Side-chain replacements in an antibody Fv against a DUF2853 family protein

Our target is a DUF2853 family protein, with this sequence: MGKRDDLIAQYADDLRNKCGMEPDMALLEKVTKGCGPAIYNRDASTVAGSDTAELETIKKNFLMKKLGLADSESLMGGIQSVIETYGRSERNKYRAVVYYMLTKHFGKESVYG

We start from this antibody Fv, numbered sequentially along each chain: VH: QVQLQESGPGLVKPSETLSLTCTVSGFSISVRIFHWVRQAPGKGLEWLGVINPKIRTYYNTPFTSRLTISVDTSKNQFSLKLSSVTAADTAVYYCARFPTRRSDHWGQGTLVTVSS VL: EIVLTQSPDFQSVTPKEKVTITCRASQSVLNLLHWYQQKPDQSPKLLIKHASTLLSGIPSRFSGSGSGTDFTLTINSLEAEDAATYYCQQRYTVPATFGQGTKLEIK

The two are predicted to dock like this:
């Protein structure tokens, strides 16, 4: 039990304290594992909510490729909704938390088993 | 200096509603989450429920039909109501905050006795 | 719900001895397990967060270990002031359940 568990605890705290959600911890663990070693890098582990290029990467690589969603206006709408829920002024929007919320938003929990 | 203080009637009749308030000083409650915990005399700690900044609540399973936790941001207070009480609800009631990186904040507790 | 079972329920101990209290969770809680001390007529006091992180101001004779389902609180050289009831709590998921408690008394 080590650095990943510490990060999962921090992500659960953000979901509870900043996003107003009680996390499904089994799903959060799987989403965190799915982010890979980027979670240990300060820059790669966060999402810049005002960076349009980064949000397009999330749409293409996560929503479309990982979650299998067809391209539509609802994809960026979901991303913007999650960013707003986290708080647009929040400086440390963790990728695993954003991905967790997107998975719940689009009802794609089954992708993680 | 963060402080939590429980207040409310110490005696409640069976079948009535137990009502408690936790007053928070030192910061605004609109940006934090808070818990209620109780302890029957001579018994262990029992988690009751939580309210978060988005006014979402979660209650321990045995209490889902009787327990309401609410917030009043203008008074910097949050409240617990437990309906249809019995002697089994006699306990010291605590309000608490569980920060991620610091020690907990607990009120000093208030005893509520359910008796006719 | 996640049930936490502590052992022992009660122990009478001599000062300066090592005391070990265990907490077993009915399912994995990762490291999201915390230890409290409670003295009579007082609020619970957090000793250890996340299984092993000692809080500021808590004497170094207290330590915690474990992960997953099995956790241990250790008092390496018991002081008279350590007579209290000790609880574990998991914050992995709601309800954030507590163990039944372990009461320590001085012989």
């Amino acid at each position: 039990m080590g650095k990943r568990d510490d990060l999962i605890a921090q992500y659960a705290d953000d979901l509870r304290n900043k996003c107003g959600m009680e996390p499904d911890m089994a799903l959060l663990e799987k989403v965190t594992k799915g982010c890979g070693p980027a979670i240990y890098n300060r820059d790669a582990s966060t999402v810049a909510g005002s960076d349009t290029a980064e949000l397009e990467t999330i749409k293409k690589n996560f929503l479309m490729k990982k979650l299998g969603l067809a391209d539509s206006e609802s994809l960026m709408g979901g991303i913007q909704s999650v960013i707003e829920t986290y708080g647009r002024s929040e400086r440390n929007k963790y990728r695993a938390v954003v991905y967790y919320m997107l998975t719940k938003h689009f009802g794609k929990e089954s992708v993680y088993g | 200096q963060v402080q939590l203080q429980e207040s409310g009637p110490g005696l409640v009749k069976p079948s009535e509603t137990l009502s408690l308030t936790c007053t928070v000083s030192g910061f605004s409650i609109s940006v934090r989450i808070f818990h209620w915990v109780r302890q029957a005399p001579g018994k262990g700690l029992e988690w009751l429920g939580v309210i978060n900044p988005k006014i979402r609540t979660y209650y321990n399973t045995p209490f889902t039909s009787r327990l309401t936790i609410s917030v009043d941001t203008s008074k910097n207070q949050f409240s617990l109501k437990l309906s249809s009480v019995t002697a089994a609800d006699t306990a010291v009631y605590y309000c608490a905050r569980f920060p991620t990186r610091r020690s907990d904040h607990w009120g000093q507790g208030t005893l509520v006795t359910v008796s006719s | 719900e996640i049930v936490l079972t502590q052992s022992p329920d009660f122990q009478s101990v001599t000062p300066k001895e090592k005391v070990t209290i265990t907490c077993r969770a009915s399912q994995s809680v990762l490291n999201l397990l915390h230890w409290y001390q409670q003295k009579p007529d007082q609020s619970p006091k957090l000793l250890i967060k996340h299984a092993s992180t000692l809080l500021s101001g808590i004497p170094s004779r207290f330590s915690g270990s474990g992960s997953g389902t099995d956790f241990t609180l250790t008092i390496n050289s018991l002081e008279a002031e350590d007579a209290a009831t000790y609880y574990c709590q998991q914050r992995y998921t709601v309800p954030a359940t507590f163990g039944q408690g372990t009461k320590l008394e001085i012989k």

Nothing here comes from a binding experiment; every structure and every effect is a prediction.

We begin with heavy-chain Ile33Tyr. Set against the starting sequence, this variant is predicted to be a far weaker binder. The isoleucine rests against target Arg16 and Asn17, whereas with tyrosine the antibody has no reliable placement on the target. The ring may be too large for that space. We keep isoleucine.

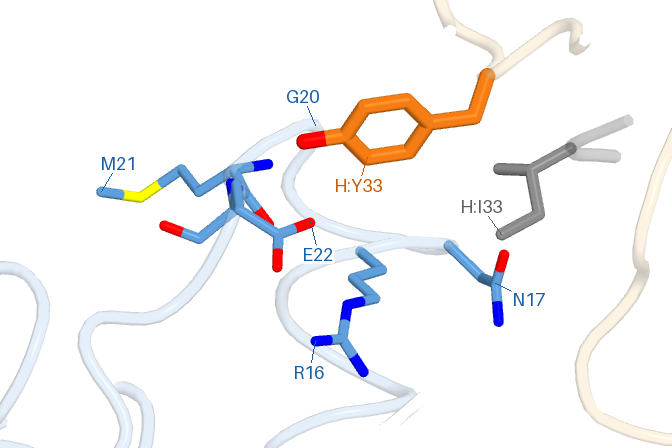
Heavy-chain Ile33Tyr, with the old side chain in gray, the new one in orange, and target Arg16, Asn17, Gly20, Met21 and Glu22 in blue. Dashes in these pictures mark polar contacts in a single prediction; the text counts only contacts that most of the models share.

Introduced together, heavy-chain Arg101Trp and light-chain Tyr92Trp severely impair predicted binding. Heavy-chain Arg101 only grazes target Gln10, but light-chain Tyr92 lies against target Met25 and hydrogen-bonds to target Glu29 and, through a backbone contact, Arg16. Trading its hydroxyl for a larger ring could be costly, though with two replacements and no trustworthy structure we cannot assign blame. Neither is kept.

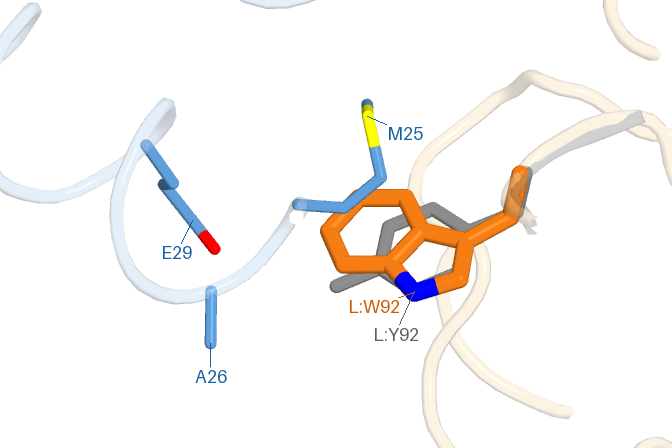
Light-chain Tyr92Trp beside target Met25, Ala26 and Glu29.

Under light-chain Arg91Tyr, the predicted affinity moves upward. The arginine offers just a backbone hydrogen bond to target Arg16. Tyrosine preserves that bond, settles against target Arg16 and Glu22, and hydrogen-bonds to Glu22. A neutral ring with a polar tip probably suits this oppositely charged pair better than another positive charge does. This variant becomes the parent sequence, on which we now build.

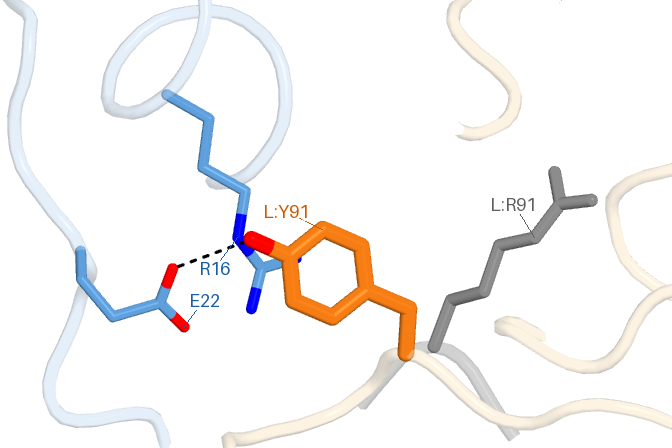
Light-chain Arg91Tyr with target Arg16 and Glu22.

Computed binding strength for the light-chain Asn31Ile variant seems level with the parent sequence. Asparagine touches target Met1 and hydrogen-bonds to Asp6, while isoleucine leans on target Asp6 and Ala9. A polar bond is apparently exchanged for packing of similar value, and the parent sequence stands.

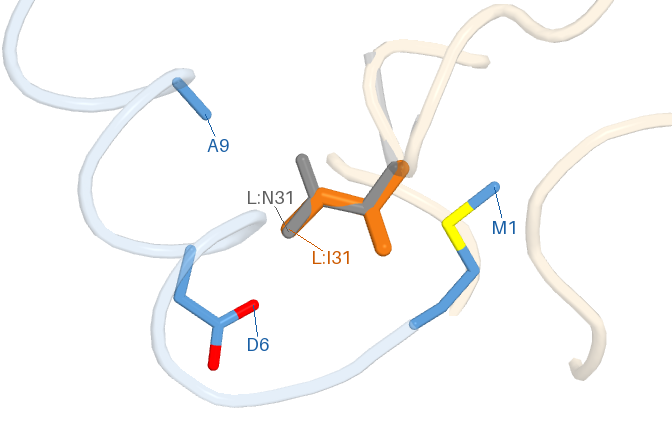
Light-chain Asn31Ile near target Met1, Asp6 and Ala9.

The variant pairing light-chain Leu30Tyr with light-chain Val94Gly is predicted to be a much weaker binder than the parent sequence. The leucine contacts target Ile8 and Glu29, and the valine contacts target Glu22. With both replaced, no dependable binding arrangement emerges. Tyrosine might crowd its site, or glycine might remove packing and loosen the loop. We discard both.

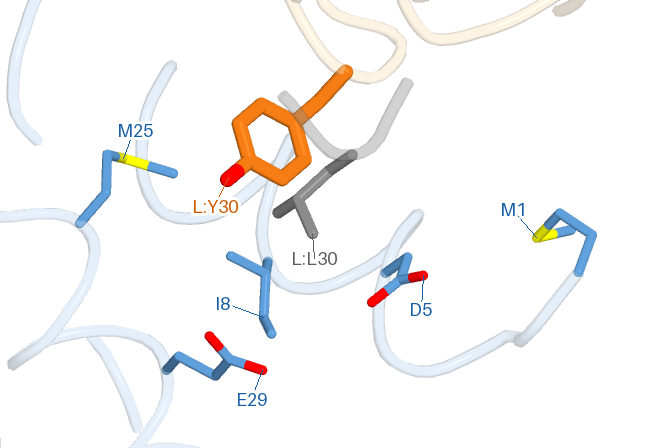
Light-chain Leu30Tyr with target Met1, Asp5, Ile8, Met25 and Glu29.

When introduced into this binder, heavy-chain Ile55Tyr has essentially no effect on predicted binding. Neither side chain makes a lasting contact with the target, which is presumably why the added ring makes so little difference. Isoleucine stays.

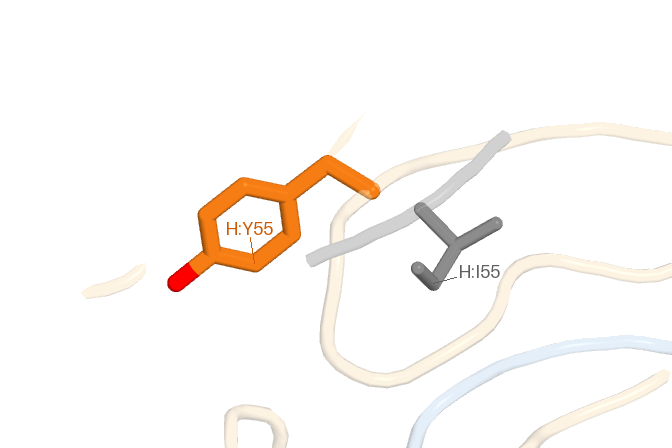
Heavy-chain Ile55Tyr, with the old binder overlaid on the new pose and no target residue near enough to draw.

Under heavy-chain Thr100Gly plus light-chain Asn31Ile, the modelled affinity rises. The isoleucine gives up the hydrogen bond to target Asp6 but lies across target Met1, Asp6 and Ala9. Threonine brushes target Asp13 and Asn17, and glycine brushes only Asp13. Since light-chain Asn31Ile alone is neutral, the gain appears to need the glycine, by itself or in combination. Its contacts do not explain why; perhaps it lets the third heavy-chain loop settle differently. Both replacements enter the parent sequence.

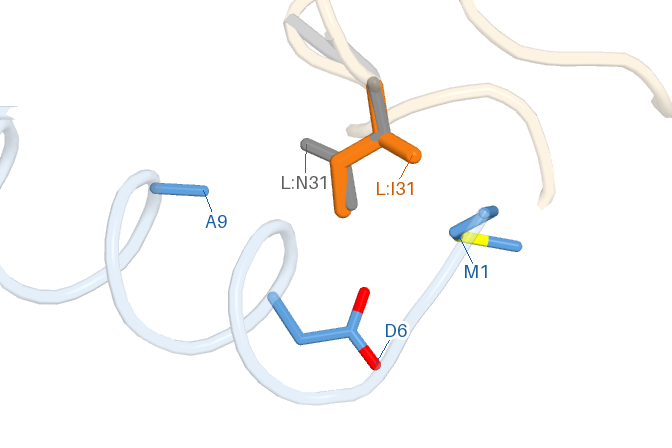
Light-chain Asn31Ile in the paired variant, with target Met1, Asp6 and Ala9.

Predicted binding strength for the variant with heavy-chain Pro53Leu and Arg102Glu seems about equal to that of the parent sequence. Leucine touches target Gly20 as proline does, and adds a hydrogen bond between the two backbones, a bond that proline cannot donate. The glutamate just reaches target Lys18, where arginine has no consistent partner. Nearby, heavy-chain Arg101 leaves the like charge of target Lys18 and gains a salt bridge to target Glu90 and a hydrogen bond to the backbone of target Asn92. Light-chain Tyr92, however, loses its packing against target Glu29. The new bonds bring no net benefit, and we take neither replacement.

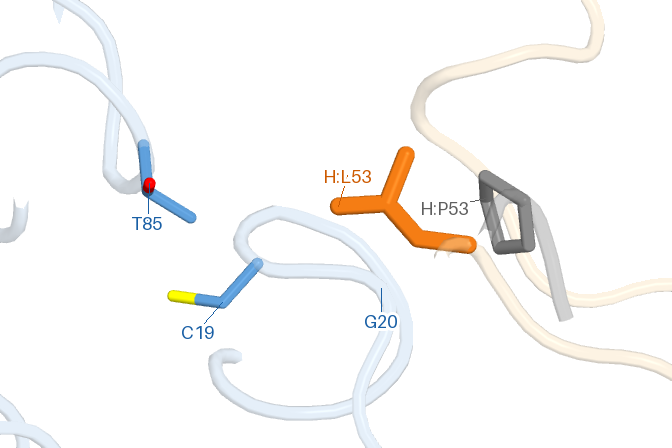
Heavy-chain Pro53Leu with target Cys19, Gly20 and Thr85.

The variant with heavy-chain Tyr58Phe and light-chain Tyr91Phe, set against the parent sequence, is computed to be a weaker binder. Each replacement removes a hydroxyl. Both rings still meet target Glu22, but the hydrogen bond from light-chain position 91 to that glutamate disappears. Packing is also lost between light-chain Ser67 and target Met1, and between light-chain Tyr92 and target Glu29. The missing hydrogen bond is a plausible cause, though this pair does not isolate it. Both tyrosines remain.

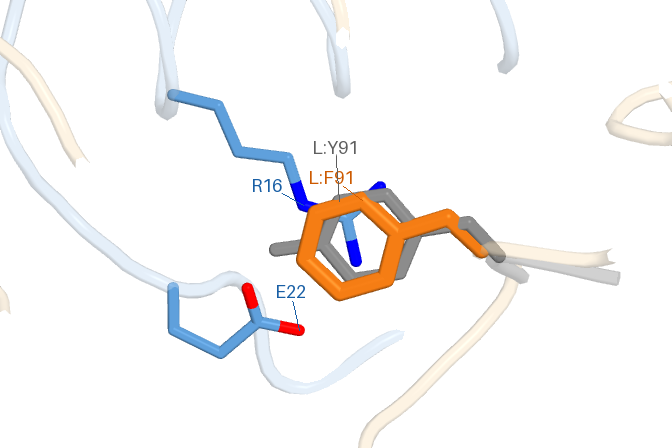
Light-chain Tyr91Phe next to target Arg16 and Glu22.

Introducing light-chain Val94Trp greatly impairs predicted binding. The compact valine sits against target Glu22, and with tryptophan the complex can no longer be modelled with confidence. There is probably too little room for an indole ring, so valine stays.

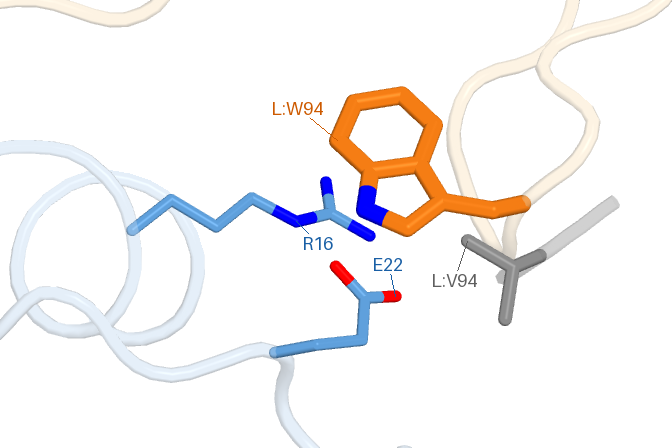
Light-chain Val94Trp with target Arg16 and Glu22.

Under heavy-chain Asn52Arg together with light-chain Tyr92Trp, the expected affinity falls steeply. The asparagine fits against target Gly20 and hydrogen-bonds to its backbone, a short-range job that a long arginine may do poorly. The tyrosine engages target Arg16, Met25 and Glu29. The variant gives no credible structure to compare. Both variants containing light-chain Tyr92Trp fare badly, which casts suspicion on it, but neither tests it alone. We keep the parent sequence.

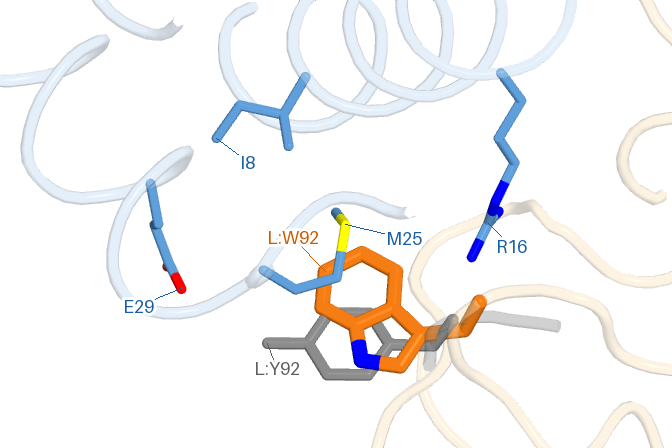
Light-chain Tyr92Trp among target Ile8, Arg16, Met25 and Glu29.

Modelled binding strength for the light-chain Tyr91Lys variant seems far lower than for the parent sequence. Lysine retains the backbone hydrogen bond to target Arg16, but loses the ring's packing and the hydrogen bond to target Glu22. Light-chain Tyr92 also stops packing against target Glu29. You might expect a positive charge to pair with Glu22, yet neither lysine nor the original arginine does so. This position seems to prefer a ring bearing a hydroxyl, and tyrosine stays.

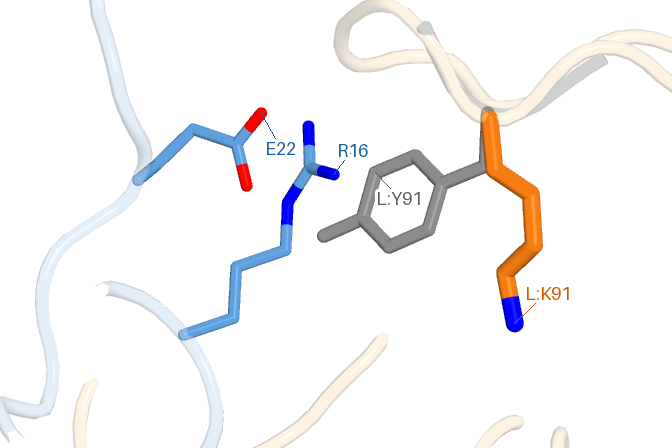
Light-chain Tyr91Lys beside target Arg16 and Glu22.

The variant with heavy-chain Ile29Val and Ile33Asn is predicted to bind about as well as the parent sequence. Heavy-chain position 29 has no persistent target contact either way. Asparagine maintains the contact with target Arg16 and adds a backbone hydrogen bond to target Asn17, while heavy-chain Arg32 loses its own bond to that residue. Light-chain Ser67 and Tyr92 lose packing against target Met1 and Glu29, respectively. Given the earlier tyrosine result, size may matter more than polarity at heavy-chain position 33. Neither replacement is carried forward.

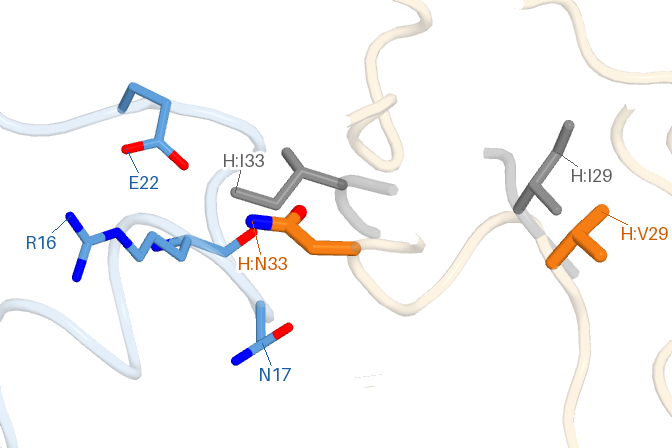
Heavy-chain Ile33Asn and Ile29Val with target Arg16, Asn17 and Glu22.

When introduced together, heavy-chain Arg101Ala and light-chain Ile31Glu sharply impair computed binding. In the current parent sequence, the arginine forms a salt bridge with target Asp14 and both touches and hydrogen-bonds to target Tyr94, despite lying near target Lys18. Alanine has only a backbone hydrogen bond to target Asp13. Meanwhile, the glutamate swaps isoleucine's packing for a negative charge beside target Asp6, and light-chain Tyr92 loses packing against target Glu29. Either replacement could account for the damage, and we drop both.

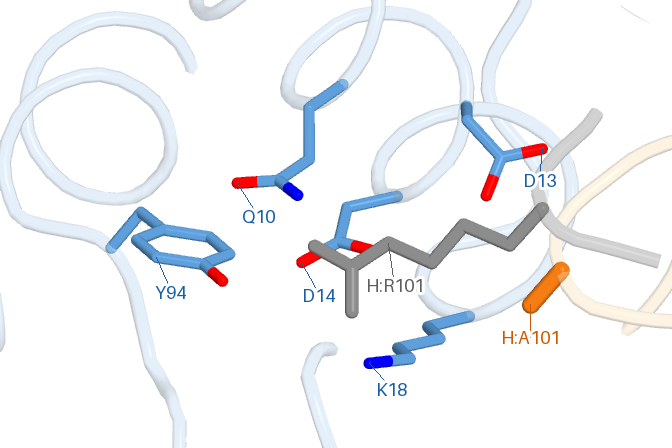
Heavy-chain Arg101Ala with target Gln10, Asp13, Asp14, Lys18 and Tyr94.

Under heavy-chain Gly100Thr and Arg102Lys, the predicted affinity moves downward. The restored threonine skims target Asp13 and Asn17, where glycine skims only Asp13, and light-chain Ser67 loses contact with target Met1. Neither arginine nor lysine at heavy-chain position 102 holds on to the target. That fits the idea that glycine helps through loop shape, although the lysine may contribute to the loss. The parent sequence is unchanged.

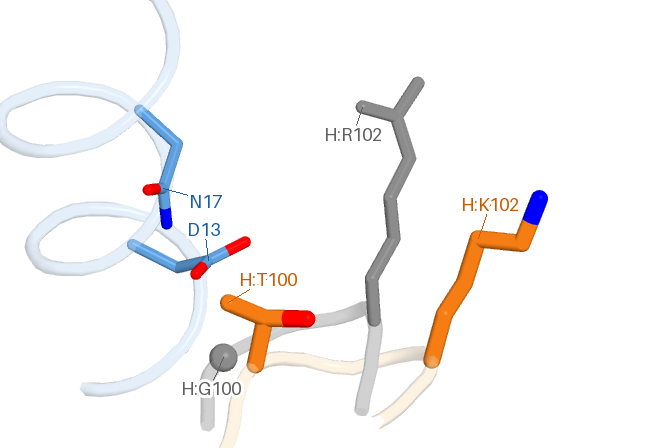
Heavy-chain Gly100Thr and Arg102Lys with target Asp13 and Asn17.

Expected binding strength for the heavy-chain Val31Ile variant seems on a par with the parent sequence. Valine makes only glancing contact with target Arg16, Asn17, Lys18 and Gly20, and isoleucine does the same without Lys18. The extra carbon apparently finds nothing to fill, so we keep valine.

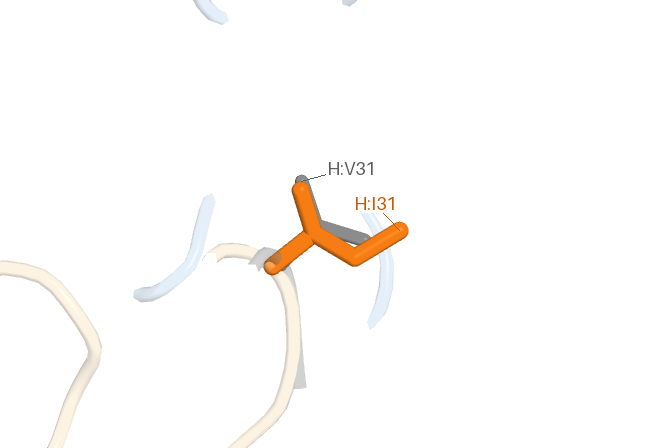
Heavy-chain Val31Ile, with no target residue close enough to be shown.

The best design therefore carries heavy-chain Thr100Gly, light-chain Asn31Ile and light-chain Arg91Tyr. It is predicted to bind far better than the starting antibody, with moderate confidence in the modelled interface. Here is its sequence: VH: QVQLQESGPGLVKPSETLSLTCTVSGFSISVRIFHWVRQAPGKGLEWLGVINPKIRTYYNTPFTSRLTISVDTSKNQFSLKLSSVTAADTAVYYCARFPGRRSDHWGQGTLVTVSS VL: EIVLTQSPDFQSVTPKEKVTITCRASQSVLILLHWYQQKPDQSPKLLIKHASTLLSGIPSRFSGSGSGTDFTLTINSLEAEDAATYYCQQYYTVPATFGQGTKLEIK

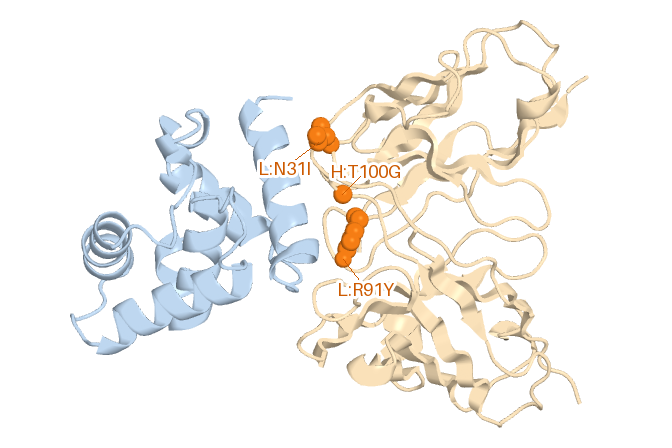
The whole final complex, with the target in pale blue, the binder in pale orange, and side chains that differ from the start as orange spheres.

So what does this target want? In the light chain, the predictions favor tyrosine at 91, with its ring against target Arg16 and Glu22 and a hydrogen bond to the glutamate. They favor keeping light-chain Tyr92 against target Met25 and Glu29, and light-chain Leu30 against target Ile8, though that evidence comes from paired replacements. Light-chain position 94 suits a compact valine, and position 31 accepts isoleucine or asparagine.

In the heavy chain, the predictions favor a modestly sized side chain at 33, asparagine at 52 for the backbone of target Gly20, glycine at 100, and arginine at 101 reaching target Asp14 and Tyr94, again largely on paired evidence. They argue against large rings at heavy-chain 33 and light-chain 94, against positive side chains at light-chain 91 and, less certainly, against tryptophan at light-chain 92 or a negative charge facing target Asp6.